Tuning a Minibinder Against a Bacterial DUF3303 Protein

The binder covers a surface of a bacterial DUF3303 domain-containing protein where a helical stretch lies beside strands, presenting a mix of hydrophobic and charged side chains. The binder itself is a helical protein of 64 residues. All structures and outcomes here are computed, and none has been checked by experiment.

Target sequence: MLFVAEYDLRWEDVDNAIAKRLEWSEHMPEGFRFIGEYIWPDHEPAFRGVAIFEADSVEAVNSFVLHYGSTLRMRVHPASDVLSAIASTTGQRVPSKPMHTRRSQKRKKPSS

Starting binder: SVYIEEGRRMIIAILGAIIRAAAKGNIRKESARKEALELIENNADLFSEEEVEELQKLARESLS

Predicted structure:
Amino acid sequence: MLFVAEYDLRWEDVDNAIAKRLEWSEHMPEGFRFIGEYIWPDHEPAFRGVAIFEADSVEAVNSFVLHYGSTLRMRVHPASDVLSAIASTTGQRVPSKPMHTRRSQKRKKPSS
Amino acid sequence: SVYIEEGRRMIIAILGAIIRAAAKGNIRKESARKEALELIENNADLFSEEEVEELQKLARESLS
Repeated sequence: MLFVAEYDLRWEDVDNAIAKRLEWSEHMPEGFRFIGEYIWPDHEPAFRGVAIFEADSVEAVNSFVLHYGSTLRMRVHPASDVLSAIASTTGQRVPSKPMHTRRSQKRKKPSS
Repeated sequence: SVYIEEGRRMIIAILGAIIRAAAKGNIRKESARKEALELIENNADLFSEEEVEELQKLARESLS
């Protein structure tokens, strides 16, 4: 199942958040997979970010959120791609709530 | 451009955080070095070739 996590990162939290992210790479549970991770400068001196991931269980989602604890204030939403969501809904609504979209189009780091 | 300069500052800040996390023992130096070099490579378009080489040298020396 696809999820989106959004978060804000203050400058004083950068070191702790990066350390937590690196620890997550070493202890990532079965049934958790990143699709994409994007971070951008939003306000001086803060960052904003999103993580798009698949999780096979609520336990996997909860472990991701709890791993950061108070270091990142994450908001996690179930998600679908837009065309799949439109095709599957009888109410003709996007299943996921609209995000603030002014920074949704960041360059992907892994693209060549 | 403002976007390029903000991106450069962000990458340098994250690189510094990786190095400090390893220095504190929060993660193994080998893992931190791999992540730092990957960070630099994935964001090389924000830096000159000389800057990339300097950042890579810093990562290797700090995380050896």

At the start, the binder's first helix lies across target W11, D15, I18, A19 and L22 and reaches the strand residues I39, W40, P41 and F47. The following loop and second helix also meet target L22. This design is the first running best, and edits always name binder residues.

1. Q: Is the E6D/A13K/I18M mutant predicted to bind worse than the running best? A: No, better, and it becomes the running best. Binder D6 keeps the contact with target P41, K13 reaches target V14 as well as W11, and M18 touches target I18 as well as L22. The binder also shifts, gaining contacts with target I39, E23 and E26. Long, flexible side chains at 13 and 18 may cover the hydrophobic surface more fully, though neither edit is tested alone.

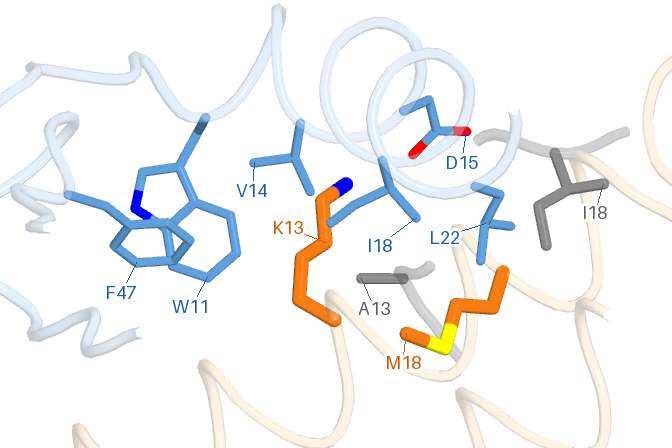
A13K and I18M near target W11, V14, I18 and L22, with old side chains in gray, new ones in orange and target residues in blue. Throughout, dashed lines are the polar contacts of just the one model drawn; some don't hold up in repeat predictions, and the text doesn't count them.

2. Q: Suppose we introduce R20Y/A21I. Is binding predicted to drop? A: Yes, sharply, and the mutant cannot be placed reliably on the target. Binder R20 forms a salt bridge with target D15 that tyrosine cannot replace, and isoleucine may be too bulky where A21 meets target A19. Either edit could be responsible.

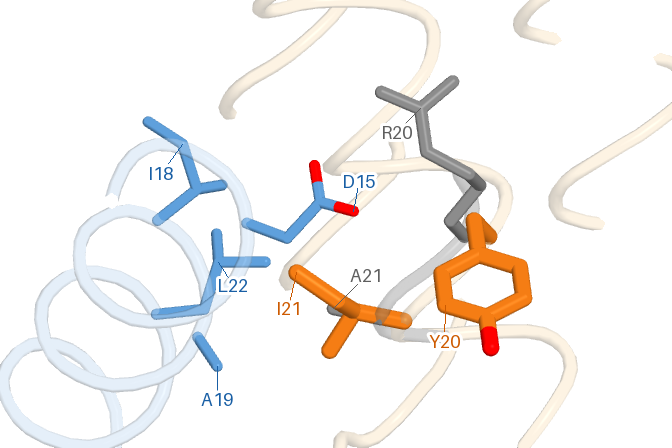
R20Y and A21I beside target D15, I18, A19 and L22.

3. Q: Where does M18R/A32M/R60L land relative to the running best? A: Far below it, with no dependable predicted complex. Arginine brings a charge to where binder M18 rests on target I18 and L22, a plausible cost. The other edits may contribute, although binder A32 only grazes target L22 and R60 makes no lasting contact.

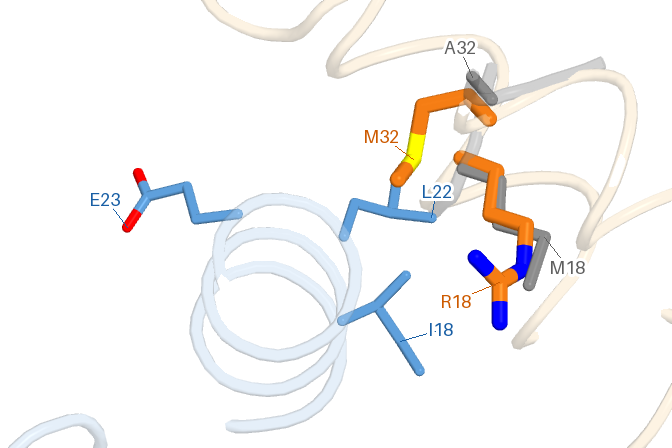
M18R and A32M laid onto the earlier design's pose, near target I18, L22 and E23.

4. Q: What happens to binding when the binder carries D6E? A: It is predicted to deteriorate. Both acids sit against target P41, so the contacts do not explain the difference. This lone reversal does show that aspartate is favored, perhaps because its shorter chain fits more comfortably.

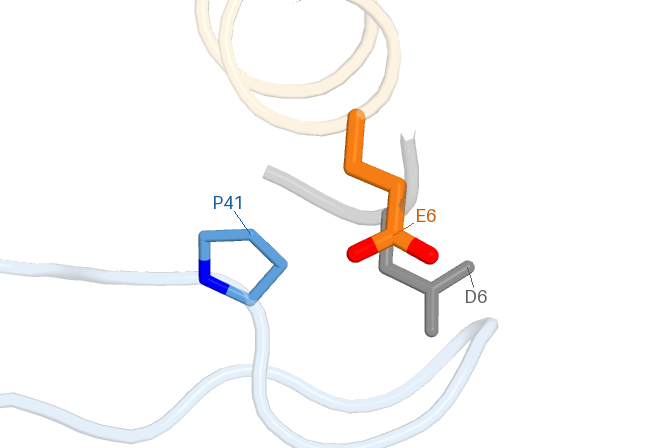
D6E next to target P41.

5. Q: Does R28S/E35N enhance predicted binding? A: No, it reduces it. Binder N35 still touches target L22 but lacks the glutamate's salt bridge to R21 and hydrogen bond to S25. Binder S28 loses the backbone hydrogen bond to target E26, and binder M18, I27 and S31 also lose contacts. The loosening seems to spread beyond the edited sites.

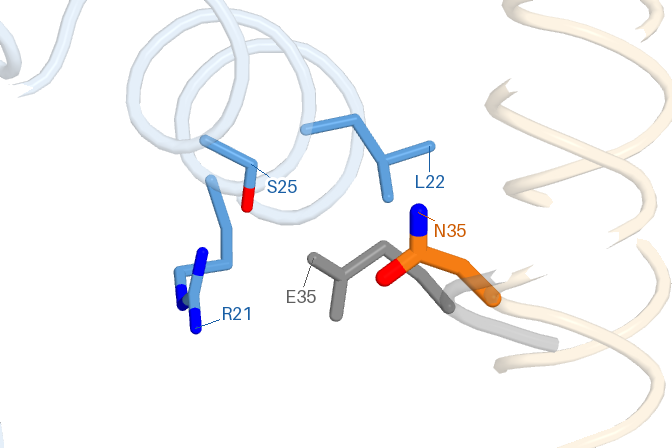
E35N with target R21, L22 and S25.

6. Q: Is the D6W mutant expected to bind worse than the running best? A: Yes, far worse, and no clear binding position emerges. A large indole replaces the small acid against target P41. Together with D6E, this suggests that there is little spare room here.

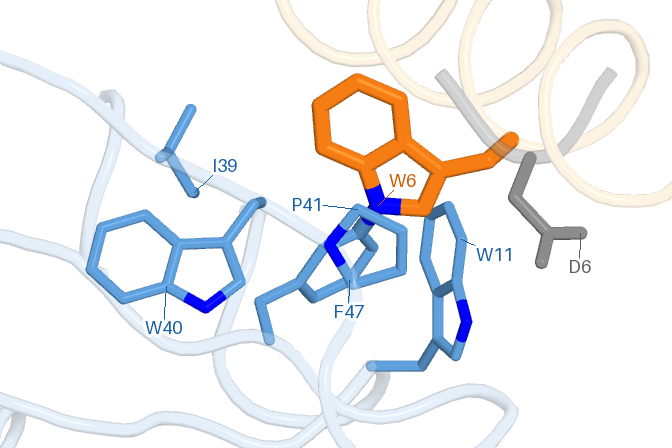
D6W among target W11, I39, W40, P41 and F47.

7. Q: Assume R28K/E38Y is introduced. Is binding predicted to drop? A: No, it is predicted to rise, and both edits carry forward. Binder K28 keeps the backbone hydrogen bond to target E26 and now also nestles against that residue as the binder shifts. Position 38 has no stable target contact before or after, so lysine is the likelier contributor, though the pairing leaves that open.

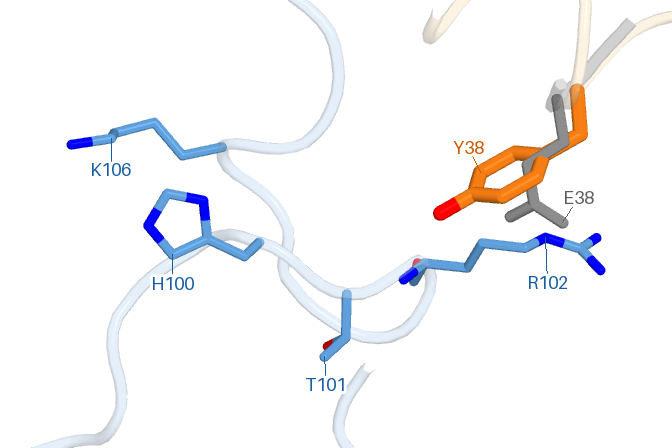
E38Y with target H100, T101, R102 and K106.

8. Q: Where does N26K/K34D stand against the running best? A: Far below it in predicted binding. Neither original residue holds the target steadily. Now binder K26 brushes target N16, A19 and E23, and D34 meets target P110, while K28 loses its packing against target E26. These changes hardly explain so large a fall, but they show that new contacts need not help.

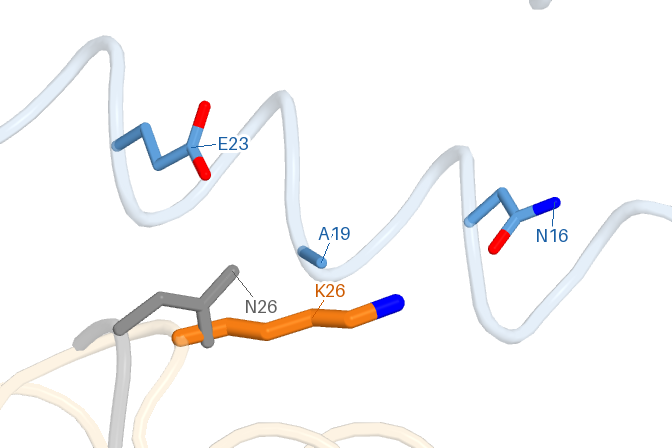
N26K near target N16, A19 and E23.

9. Q: What happens to binding with E35H? A: It is predicted to deteriorate greatly, leaving no trustworthy complex. Binder E35 lies against target L22 and hydrogen bonds to S25. A shorter, mostly neutral ring probably cannot reproduce the reach and polar pairing of glutamate.

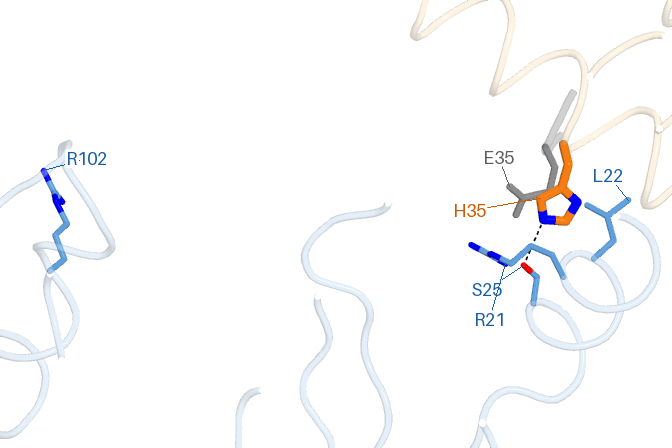
E35H beside target R21, L22, S25 and R102.

10. Q: Does D6Y/I27N/S31R enhance predicted binding? A: No, it reduces it severely, and the binder's placement becomes uncertain. Tyrosine adds bulk near target P41, asparagine removes a hydrophobic partner of target L22, and arginine replaces a serine hydrogen bonded to target E26. Each is a plausible cause.

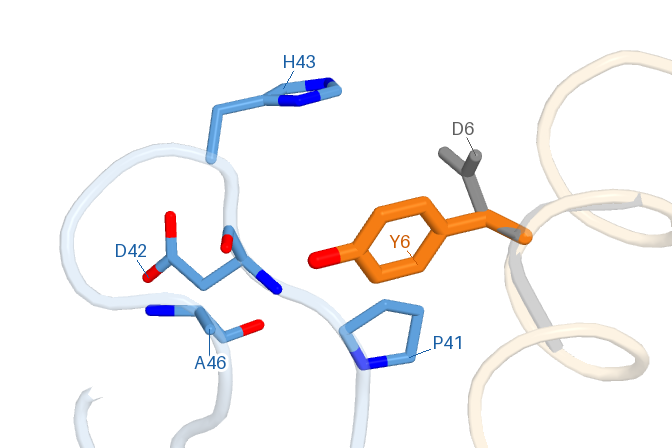
D6Y laid onto the earlier design's pose, near target P41, D42, H43 and A46.

11. Q: Is N26K/E35W predicted to bind worse than the running best? A: Yes, much worse, with no convincing docked arrangement. Tryptophan removes the carboxylate that bonds to target S25, echoing E35H. Binder N26 has no steady contact to lose, yet N26K also appears in mutant 8, so it remains a suspect.

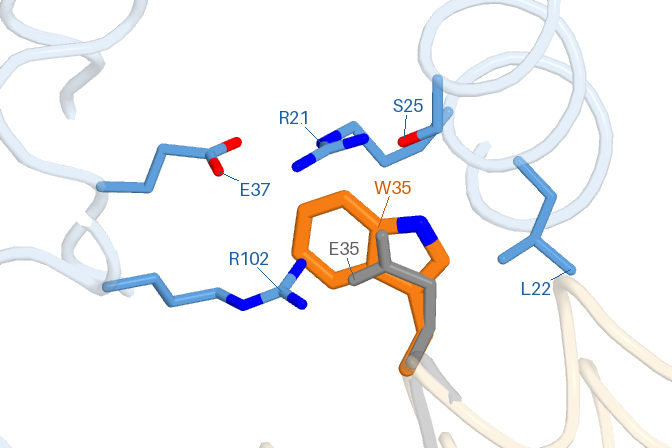
E35W laid onto the earlier design's pose, near target R21, L22 and S25.

12. Q: Suppose we make D6E/A32S/D45E. Is binding predicted to drop? A: Yes, steeply, and the complex is no longer modelled with confidence. D6E, beside target P41, causes a smaller loss alone in mutant 4. Binder A32 only skims target L22 and D45 has no regular partner, so contacts leave the larger fall unexplained. Serine might destabilize the second helix.

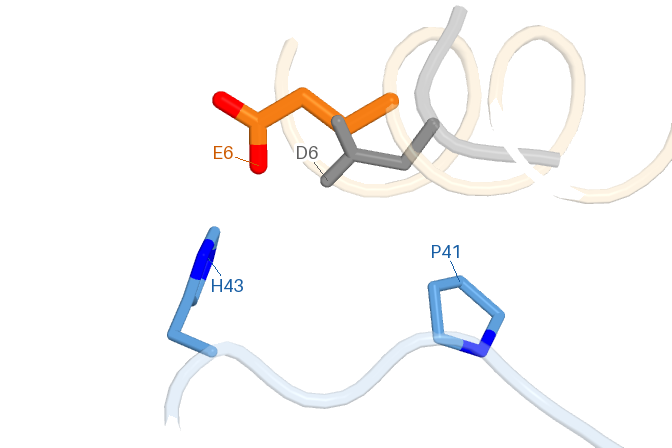
D6E laid onto the earlier design's pose, beside target P41 and H43.

13. Q: Where does I27V land relative to the running best? A: Above it in predicted binding, so it takes over. Binder V27 retains target L22 and E23 and adds E26, although binder R9 loses its contact with target W11. Valine stays branched and hydrophobic while shedding a carbon, which may let the loop settle closer.

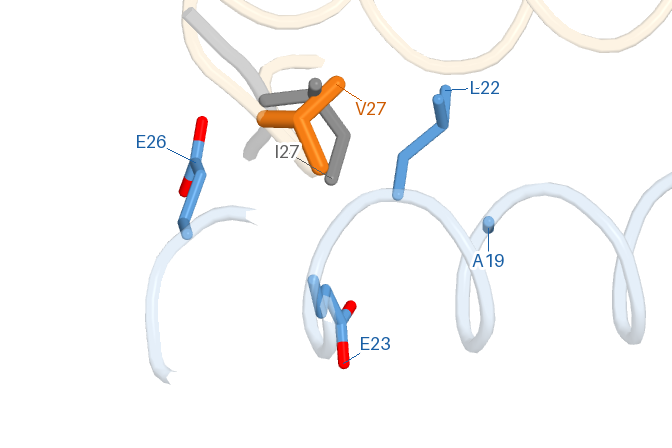
I27V against target A19, L22, E23 and E26.

14. Q: What happens when the binder carries K13F/N42E? A: Predicted binding deteriorates badly, and no reliable fit is found. Binder K13 lies along target W11 and V14, where a rigid ring may fit less well than a flexible chain. N42E also changes a residue that hydrogen bonds to target S104, so the cause is unresolved.

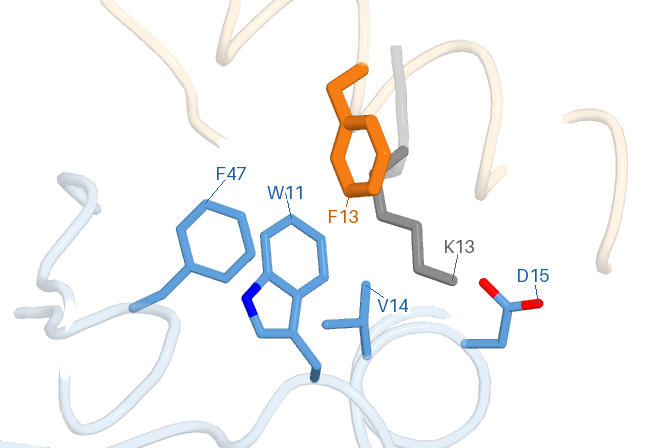
K13F near target W11, V14, D15 and F47.

15. Q: Does S31T/Y38E enhance predicted binding? A: Yes, and it becomes the running best. Binder T31 touches and hydrogen bonds to target E26, as serine does, while position 38 returns to glutamate, still without a steady partner. Threonine's extra methyl may improve the fit, but the unchanged contacts do not say which edit helps.

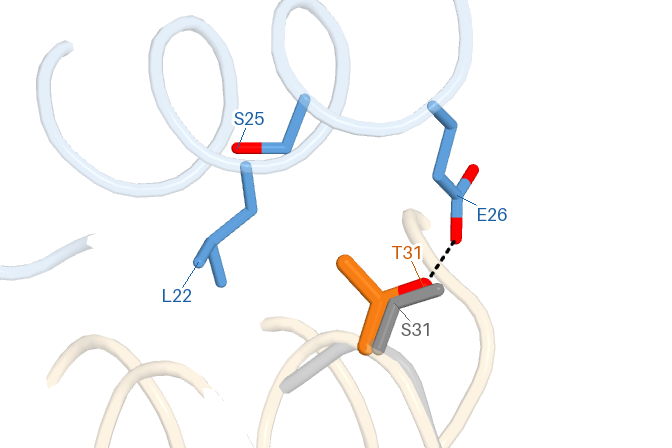
S31T with target L22, S25 and E26.

16. Q: Is M10W/A17Y/K34T expected to bind worse than the running best? A: Yes, far worse, with no credible placement. Binder M10 fits against target I39, W40, P41 and F47, and A17 against target D15 and I18. Large rings probably overcrowd these sites. Binder K34 has no consistent contact, though its edit cannot be excluded.

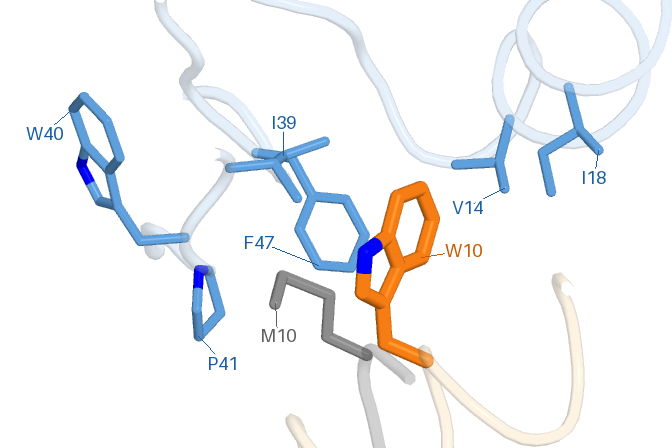
M10W among target V14, I18, I39, W40, P41 and F47.

The best design overall is mutant 15, which differs from the start by E6D/A13K/I18M/I27V/R28K/S31T. It ranks far above the start, and its interface is predicted with confidence.

Final binder: SVYIEDGRRMIIKILGAMIRAAAKGNVKKETARKEALELIENNADLFSEEEVEELQKLARESLS

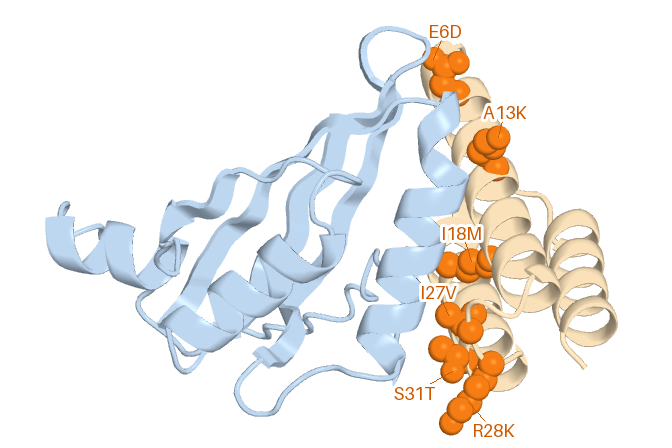
The whole final complex, with the target in pale blue, the binder in pale orange and side chains that differ from the start as orange spheres.

What does this target want from a binder? The predictions favor a first helix with flexible or aliphatic side chains: M10 on the target's strands, K13 on W11 and V14, I14 on I18 and I39, and M18 on I18 and L22. Around them, the favored binder keeps a short acid at 6, alanines at 17 and 21, and R20 paired with target D15. Further along, it has a compact hydrophobic V27, with K28 and T31 holding target E26, and E35 reaching target L22 and S25.

Single edits support the choices at binder positions 6, 27 and 35, while the rest depend on grouped edits and modelled contacts. The predictions argue against enlarging position 6 or replacing E35 and, less certainly, against aromatic bulk along the first helix, charge at 18, lysine at 26 and loss of the salt bridge at 20.